We began with a nanobody of 125 residues, modelled against a bacterial heme-binding protein.

Target sequence: MKTKQVITLDDAKRVAAAARAEAAGNHWDVVIAIVDEGGHLKYFEREDAMIGSIEVAIAKAKSALLFRRPSKLWEDKVVAGNSGCLSMPGVLATEGGLPLIIGDDVVGAIGVSGVKSSEDGQVAAAGAKAL

Starting nanobody: QVQLVESGGGSVQAGGSLRLSCAASGSISNFNFMGWFRQAPGKEREGVAALNVDDGSTYYANSVKGRFTVSLDNAKNTVYLQMNSLKPEDTALYYCAAANYKLLDRLSPSLYTYWGQGTQVTVSA

Residues are numbered sequentially along each chain, not by an antibody scheme. Every structure and every effect on binding was computed, and none was measured.

The nanobody sat on the target mainly through its CDR3 loop. Its Tyr101 lay against target Pro70 and Leu98, its Lys102 against target Ile101, and its Leu104 among target Arg68, Ile101, Asp104 and Val106. Binder Arg106 formed a salt bridge with target Asp104 and a hydrogen bond to the backbone of target Gly103, while binder Leu111 rested on target Arg69 and Leu73. From CDR1, the backbone of Ser29 hydrogen-bonded to target Lys129.

Each mutant was built on, and compared with, the best design so far, which we will call the baseline.

## Glutamate at 110

We started with p.Ser110Glu, in CDR3, where the serine only grazed target Leu73. The predicted binding call was a gain, and this mutant became the baseline. The glutamate packed against Leu73 and formed a salt bridge with target Lys77. Its greater length probably let it lie along the leucine while bringing a negative charge to the lysine on the same helix.

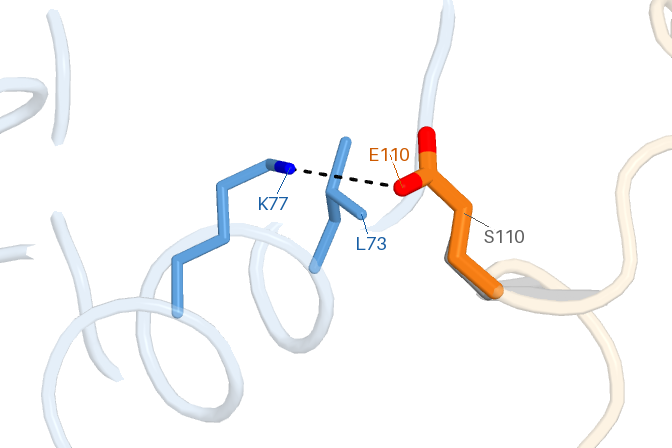
Here is p.Ser110Glu beside target Leu73 and Lys77, with the old side chain gray, the new one orange and target residues blue. Each close-up shows one of several predicted models, with close polar atoms joined by dashes; the text goes by what most predictions agree on, which may be fewer bonds.

## Histidine at 101

Next came p.Tyr101His, replacing the CDR3 ring that lay on target Pro70 and Leu98. Modelled in complex, this mutant seemed a weaker binder. Histidine kept both partners, so the contacts alone did not explain the loss. A smaller, more polar ring may have covered this nonpolar patch less well.

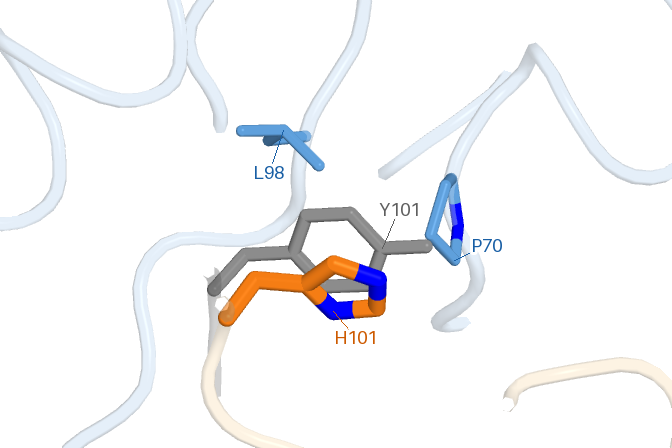
Here is p.Tyr101His with target Pro70 and Leu98.

## Tryptophan at 103

The substitution p.Leu103Trp enlarged a CDR3 residue that had only brushed target Ile101. Predicted binding was impaired. The tryptophan settled on target Pro70, and binder Tyr101 gained a hydrogen bond to target Glu95 and contact with target Ala125. The added contacts left the result unexplained, though the bulky ring may have been awkward for the loop to accommodate.

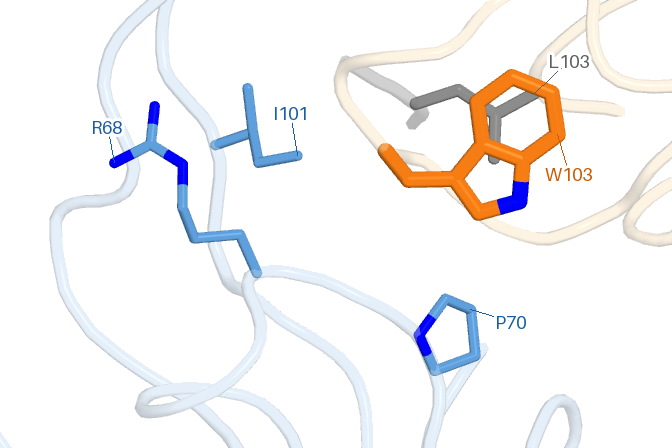
Position 103 is shown for p.Leu103Trp, with target Arg68, Pro70 and Ile101.

## Methionine at 101

With p.Tyr101Met we returned to the tyrosine over target Pro70 and Leu98. The substitution sharply reduced predicted affinity. The mutant could not be placed reliably on the target, so there were no new contacts to read. Taken with histidine, this suggested that the patch suited a broad aromatic face, and that a flexible hydrophobic chain was not enough.

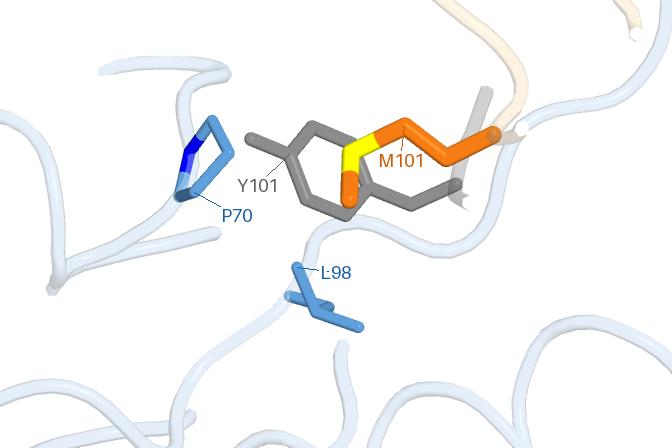
This view shows p.Tyr101Met with target Pro70 and Leu98.

## Threonine at 110

In p.Glu110Thr, the residue exchanged was the glutamate that lay on target Leu73 and paired with target Lys77. Computed affinity decreased relative to the baseline. Threonine made only glancing contact with target Leu73 and Asp76, and the salt bridge was gone, although binder Leu111 picked up target Pro70. Like serine, threonine was probably too short, and it had no charge to offer the lysine.

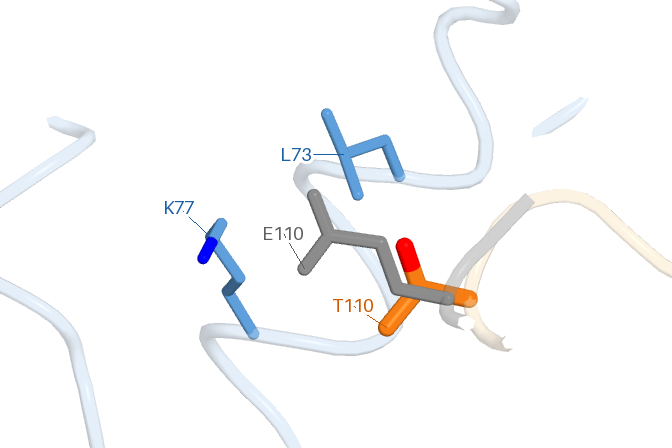
Here is p.Glu110Thr beside target Leu73 and Lys77.

## Threonine at 111

One place along CDR3, p.Leu111Thr replaced a leucine that, in the baseline, rested on target Leu73. With it in place, predicted binding fell steeply. Threonine held no lasting contact. Binder Leu104 also lost target Ile101 and Val106, and binder Glu110 lost its bridge to target Lys77, while the backbone of binder Asn30 gained a hydrogen bond to target Lys129. The leucine's nonpolar contact had apparently helped hold the whole loop in position.

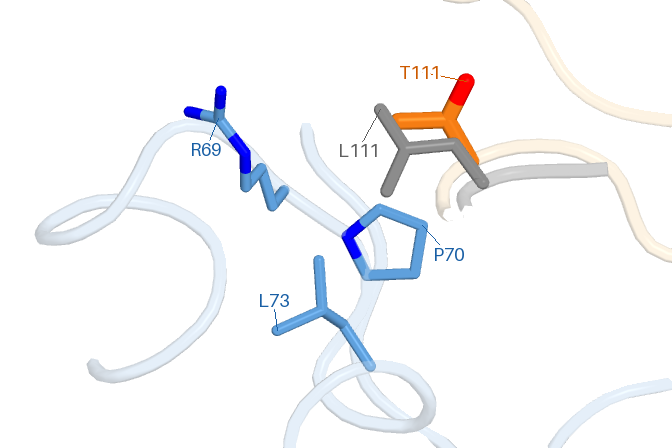
This close-up shows p.Leu111Thr with target Arg69, Pro70 and Leu73.

## Serine at 104

Then came p.Leu104Ser, at the CDR3 leucine nestled among target Arg68, Ile101, Asp104 and Val106. The computed call on binding was a large loss. No dependable pose emerged. A small polar side chain would presumably leave the nonpolar surfaces of the target's isoleucine and valine uncovered.

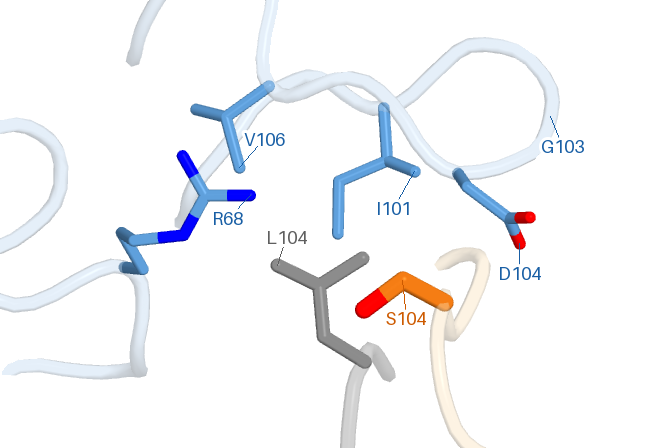
The substitution p.Leu104Ser appears with target Arg68, Ile101, Gly103, Asp104 and Val106.

## Valine at 102

The substitution p.Lys102Val changed a CDR3 lysine that packed against target Ile101 and, in this baseline, hydrogen-bonded to its backbone. In the modelled complex, the mutant looked like a weaker binder. Valine kept the packing but not the hydrogen bond. The lysine's reach and polar tip may have suited the exposed edge of this target strand better than a short, branched group.

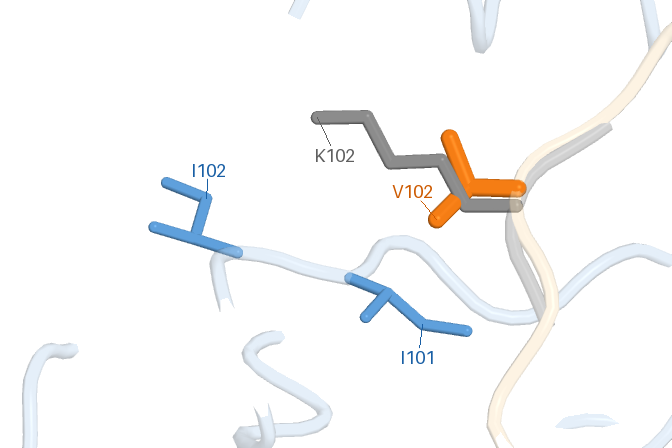
Here is p.Lys102Val with target Ile101 and Ile102.

## Valine at 101 and tyrosine at 111

The mutant p.Tyr101Val + p.Leu111Tyr altered both the tyrosine on target Pro70 and Leu98 and the leucine on target Leu73. Predicted binding was severely impaired. The valine retained only Leu98, while the new tyrosine spread over target Arg69, Pro70 and Leu73. The salt bridges from binder Asp105 to target Arg69 and from binder Glu110 to target Lys77 disappeared. Losing the ring at 101 or crowding at 111 could have been responsible, and the pair did not tell us which.

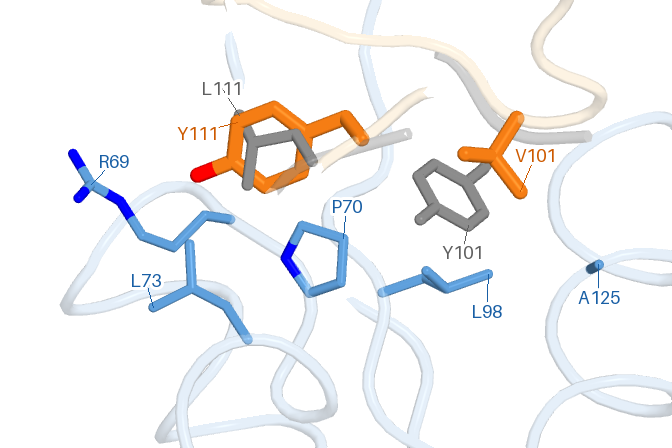
Both p.Tyr101Val and p.Leu111Tyr are shown, with target Arg69, Pro70, Leu73, Leu98 and Ala125.

## Valine at 104

With p.Leu104Val we revisited the leucine surrounded by target Arg68, Ile101, Asp104 and Val106. The substitution greatly reduced predicted affinity. Valine still touched the arginine, isoleucine and valine, but no longer reached target Asp104. Since serine had also fared badly, the site appeared to need leucine's length and shape as well as its hydrophobicity.

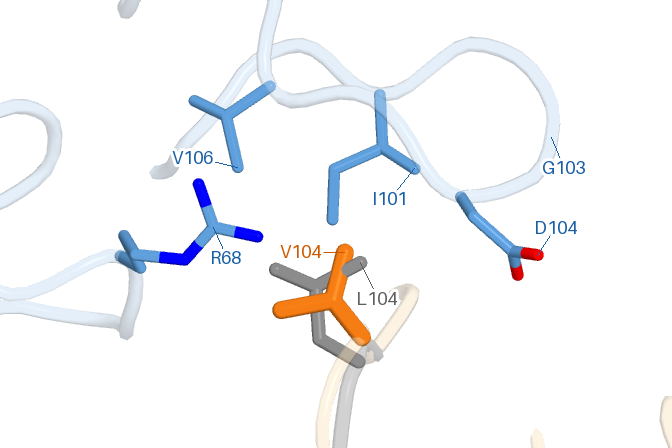
This view shows p.Leu104Val with target Arg68, Ile101, Gly103, Asp104 and Val106.

## Asparagine at 106

Next was p.Arg106Asn, at the CDR3 arginine that paired with target Asp104 and hydrogen-bonded to the backbone of target Gly103. Modelled affinity dropped below the baseline's. Asparagine made no consistent contact with the target. Being shorter and neutral, it probably could neither reach this loop nor complement its negative charge.

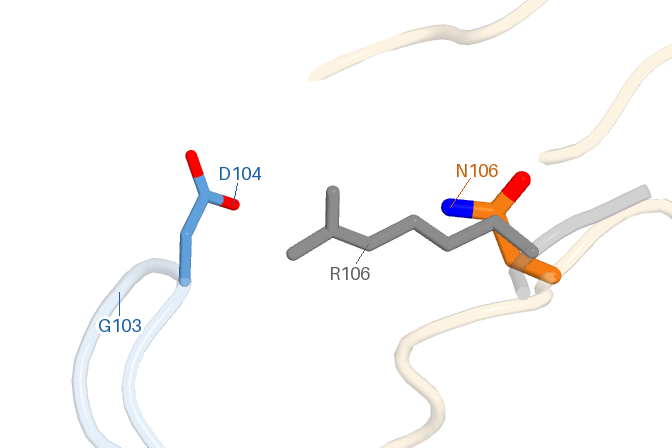
Here is p.Arg106Asn with target Gly103 and Asp104.

## Tyrosine at 102

The substitution p.Lys102Tyr put a ring in place of the lysine that lay along target Ile101 and bonded to its backbone. With this change, predicted binding fell. Tyrosine hardly met the isoleucine, and the hydrogen bond was absent. As with valine, a stiffer side chain seemed less able to follow the strand than the flexible lysine.

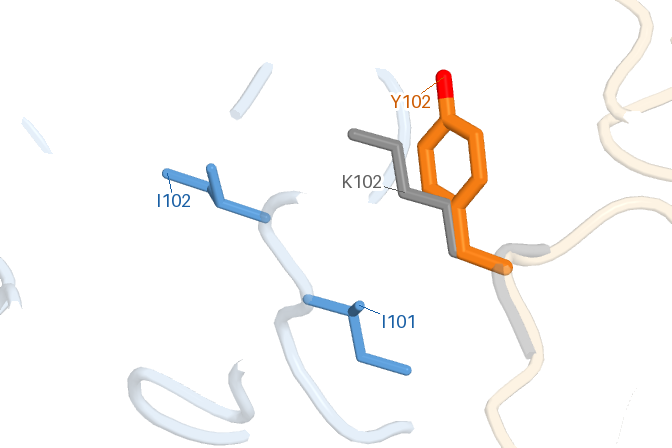
This close-up shows p.Lys102Tyr with target Ile101 and Ile102.

## Glutamate at 105

In p.Asp105Glu, we lengthened the CDR3 acid that formed a salt bridge with target Arg69. The predicted call was a gain in binding, and the mutant became the new baseline. Glutamate made the same bridge, so no new partner accounted for the improvement. Its extra methylene may have let the charges meet with less strain.

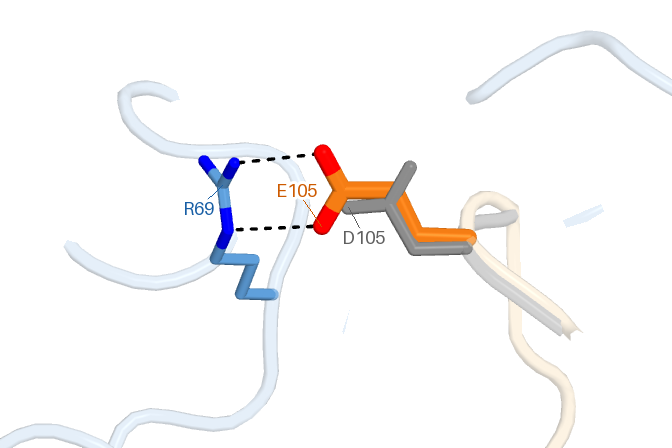
Here is p.Asp105Glu with target Arg69.

## Aspartate at 32 and threonine at 33

Moving to CDR1, we came to p.Asn32Asp + p.Phe33Thr. The asparagine skimmed target Lys129, and the phenylalanine had no regular contact with the target. Modelled in complex, the mutant seemed a stronger binder, and both substitutions were carried forward. The aspartate formed a salt bridge with Lys129, the threonine stayed out of contact, and binder Leu103 now rested on target Pro70. The bridge was a tempting explanation, but an indirect effect of position 33 on the loops was also possible.

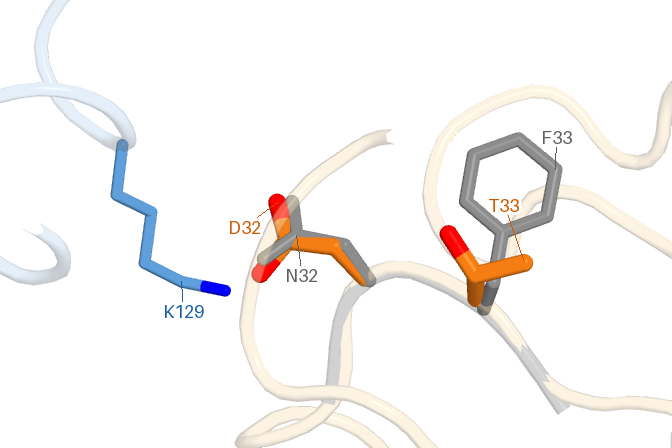
The pair p.Asn32Asp + p.Phe33Thr is shown with target Lys129.

## Lysine at 100

Back in CDR3, p.Asn100Lys replaced an asparagine that lightly touched target Ala125. Predicted binding was essentially preserved, and the baseline stayed as it was. Lysine touched the alanine just as lightly. The position probably lay at the rim, where the added charge found no partner.

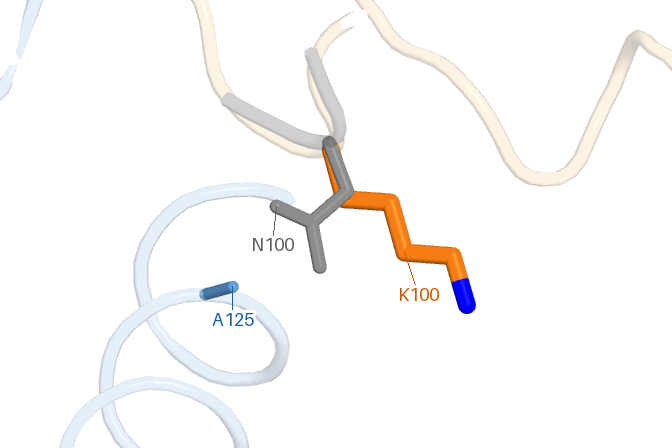
This view shows p.Asn100Lys with target Ala125.

## Lysine at 103 and isoleucine at 104

The mutant p.Leu103Lys + p.Leu104Ile changed neighbouring leucines, the first on target Pro70 and the second among target Arg68, Ile101, Asp104 and Val106. Together, the substitutions heavily reduced predicted affinity. The model found no trustworthy placement. Isoleucine branches close to the backbone, as valine does, and may have fitted poorly, while lysine would bring positive charge near the target's Arg68 and Arg69. We could not separate these possibilities.

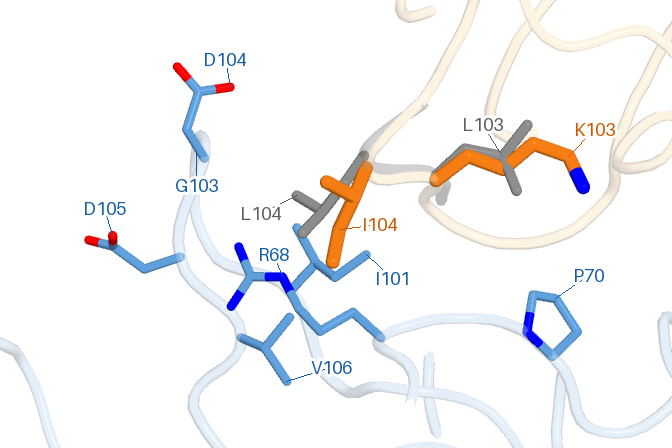
The p.Leu103Lys + p.Leu104Ile mutant is laid onto the earlier design's pose, with target Arg68, Pro70, Ile101, Gly103, Asp104, Asp105 and Val106.

## Alanine at 32

Then p.Asp32Ala removed the CDR1 acid that paired with target Lys129. Computed affinity increased over the baseline, and this mutant took its place. Alanine had no sustained contact with the target, so the contacts did not explain the gain. The bridge was evidently dispensable, which cast doubt on it as the source of the earlier improvement. Perhaps an exposed ion pair did not repay the cost of shedding water, or alanine suited the loop's shape.

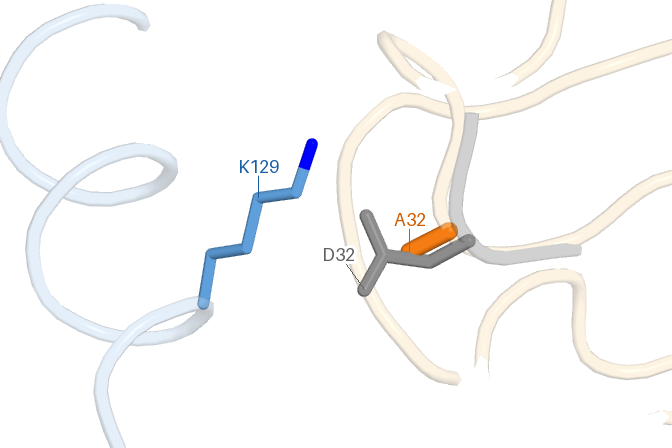
Here is p.Asp32Ala with target Lys129.

## Isoleucine at 102 and valine at 110

In p.Lys102Ile + p.Glu110Val, the old lysine packed on target Ile101, and the old glutamate on target Leu73 while pairing with target Lys77. With both substitutions in place, predicted binding fell a long way. The new residues kept the packing on Ile101 and Leu73, but the salt bridge vanished and binder Leu103 left target Pro70. Short, branched residues had already fared worse at each position, so both may have contributed.

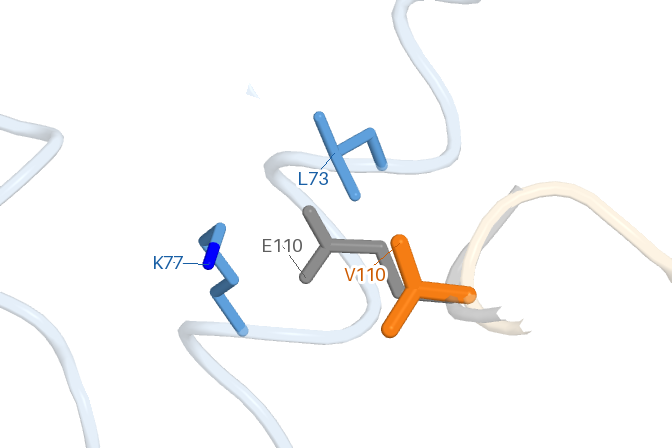
This close-up shows p.Glu110Val with target Leu73 and Lys77.

## What the target wanted

The best design overall carried p.Asn32Ala + p.Phe33Thr + p.Asp105Glu + p.Ser110Glu relative to the start. It was predicted to bind far better than the starting nanobody, with a confidently modelled interface.

Final nanobody: QVQLVESGGGSVQAGGSLRLSCAASGSISNFATMGWFRQAPGKEREGVAALNVDDGSTYYANSVKGRFTVSLDNAKNTVYLQMNSLKPEDTALYYCAAANYKLLERLSPELYTYWGQGTQVTVSA

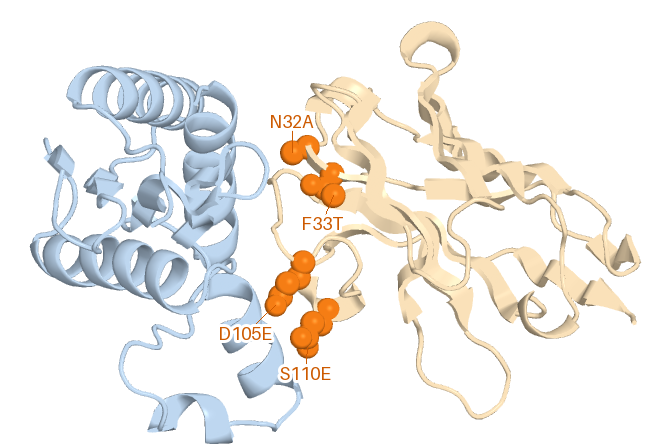
The whole final complex is shown with the target pale blue, the binder pale orange, and side chains that differ from the start as orange spheres.

The predictions favored an interface carried by CDR3, with a closely fitted nonpolar core. That meant binder Tyr101 over target Pro70 and Leu98, binder Leu104 against target Ile101 and Val106, and binder Leu111 on target Leu73. Leucine was also preferred to tryptophan at binder position 103, beside target Pro70.

Around that core, they favored long, charged side chains: binder Glu105 for target Arg69, binder Glu110 for target Lys77, binder Arg106 for target Asp104 and the Gly103 backbone, and binder Lys102 along target Ile101. Binder position 100 accepted either asparagine or lysine. In CDR1, Ser29 kept its backbone bond to target Lys129, yet alanine at 32 did better than an acid paired with that lysine, and Thr33 was never tested alone.

What the predictions advised against was shrinking the core residues, even to other hydrophobic ones, or trading the charged side chains at 102, 106 and 110 for neutral ones. Extra contacts were no guarantee of better predicted binding, and the shape and reach of each side chain appeared to matter more.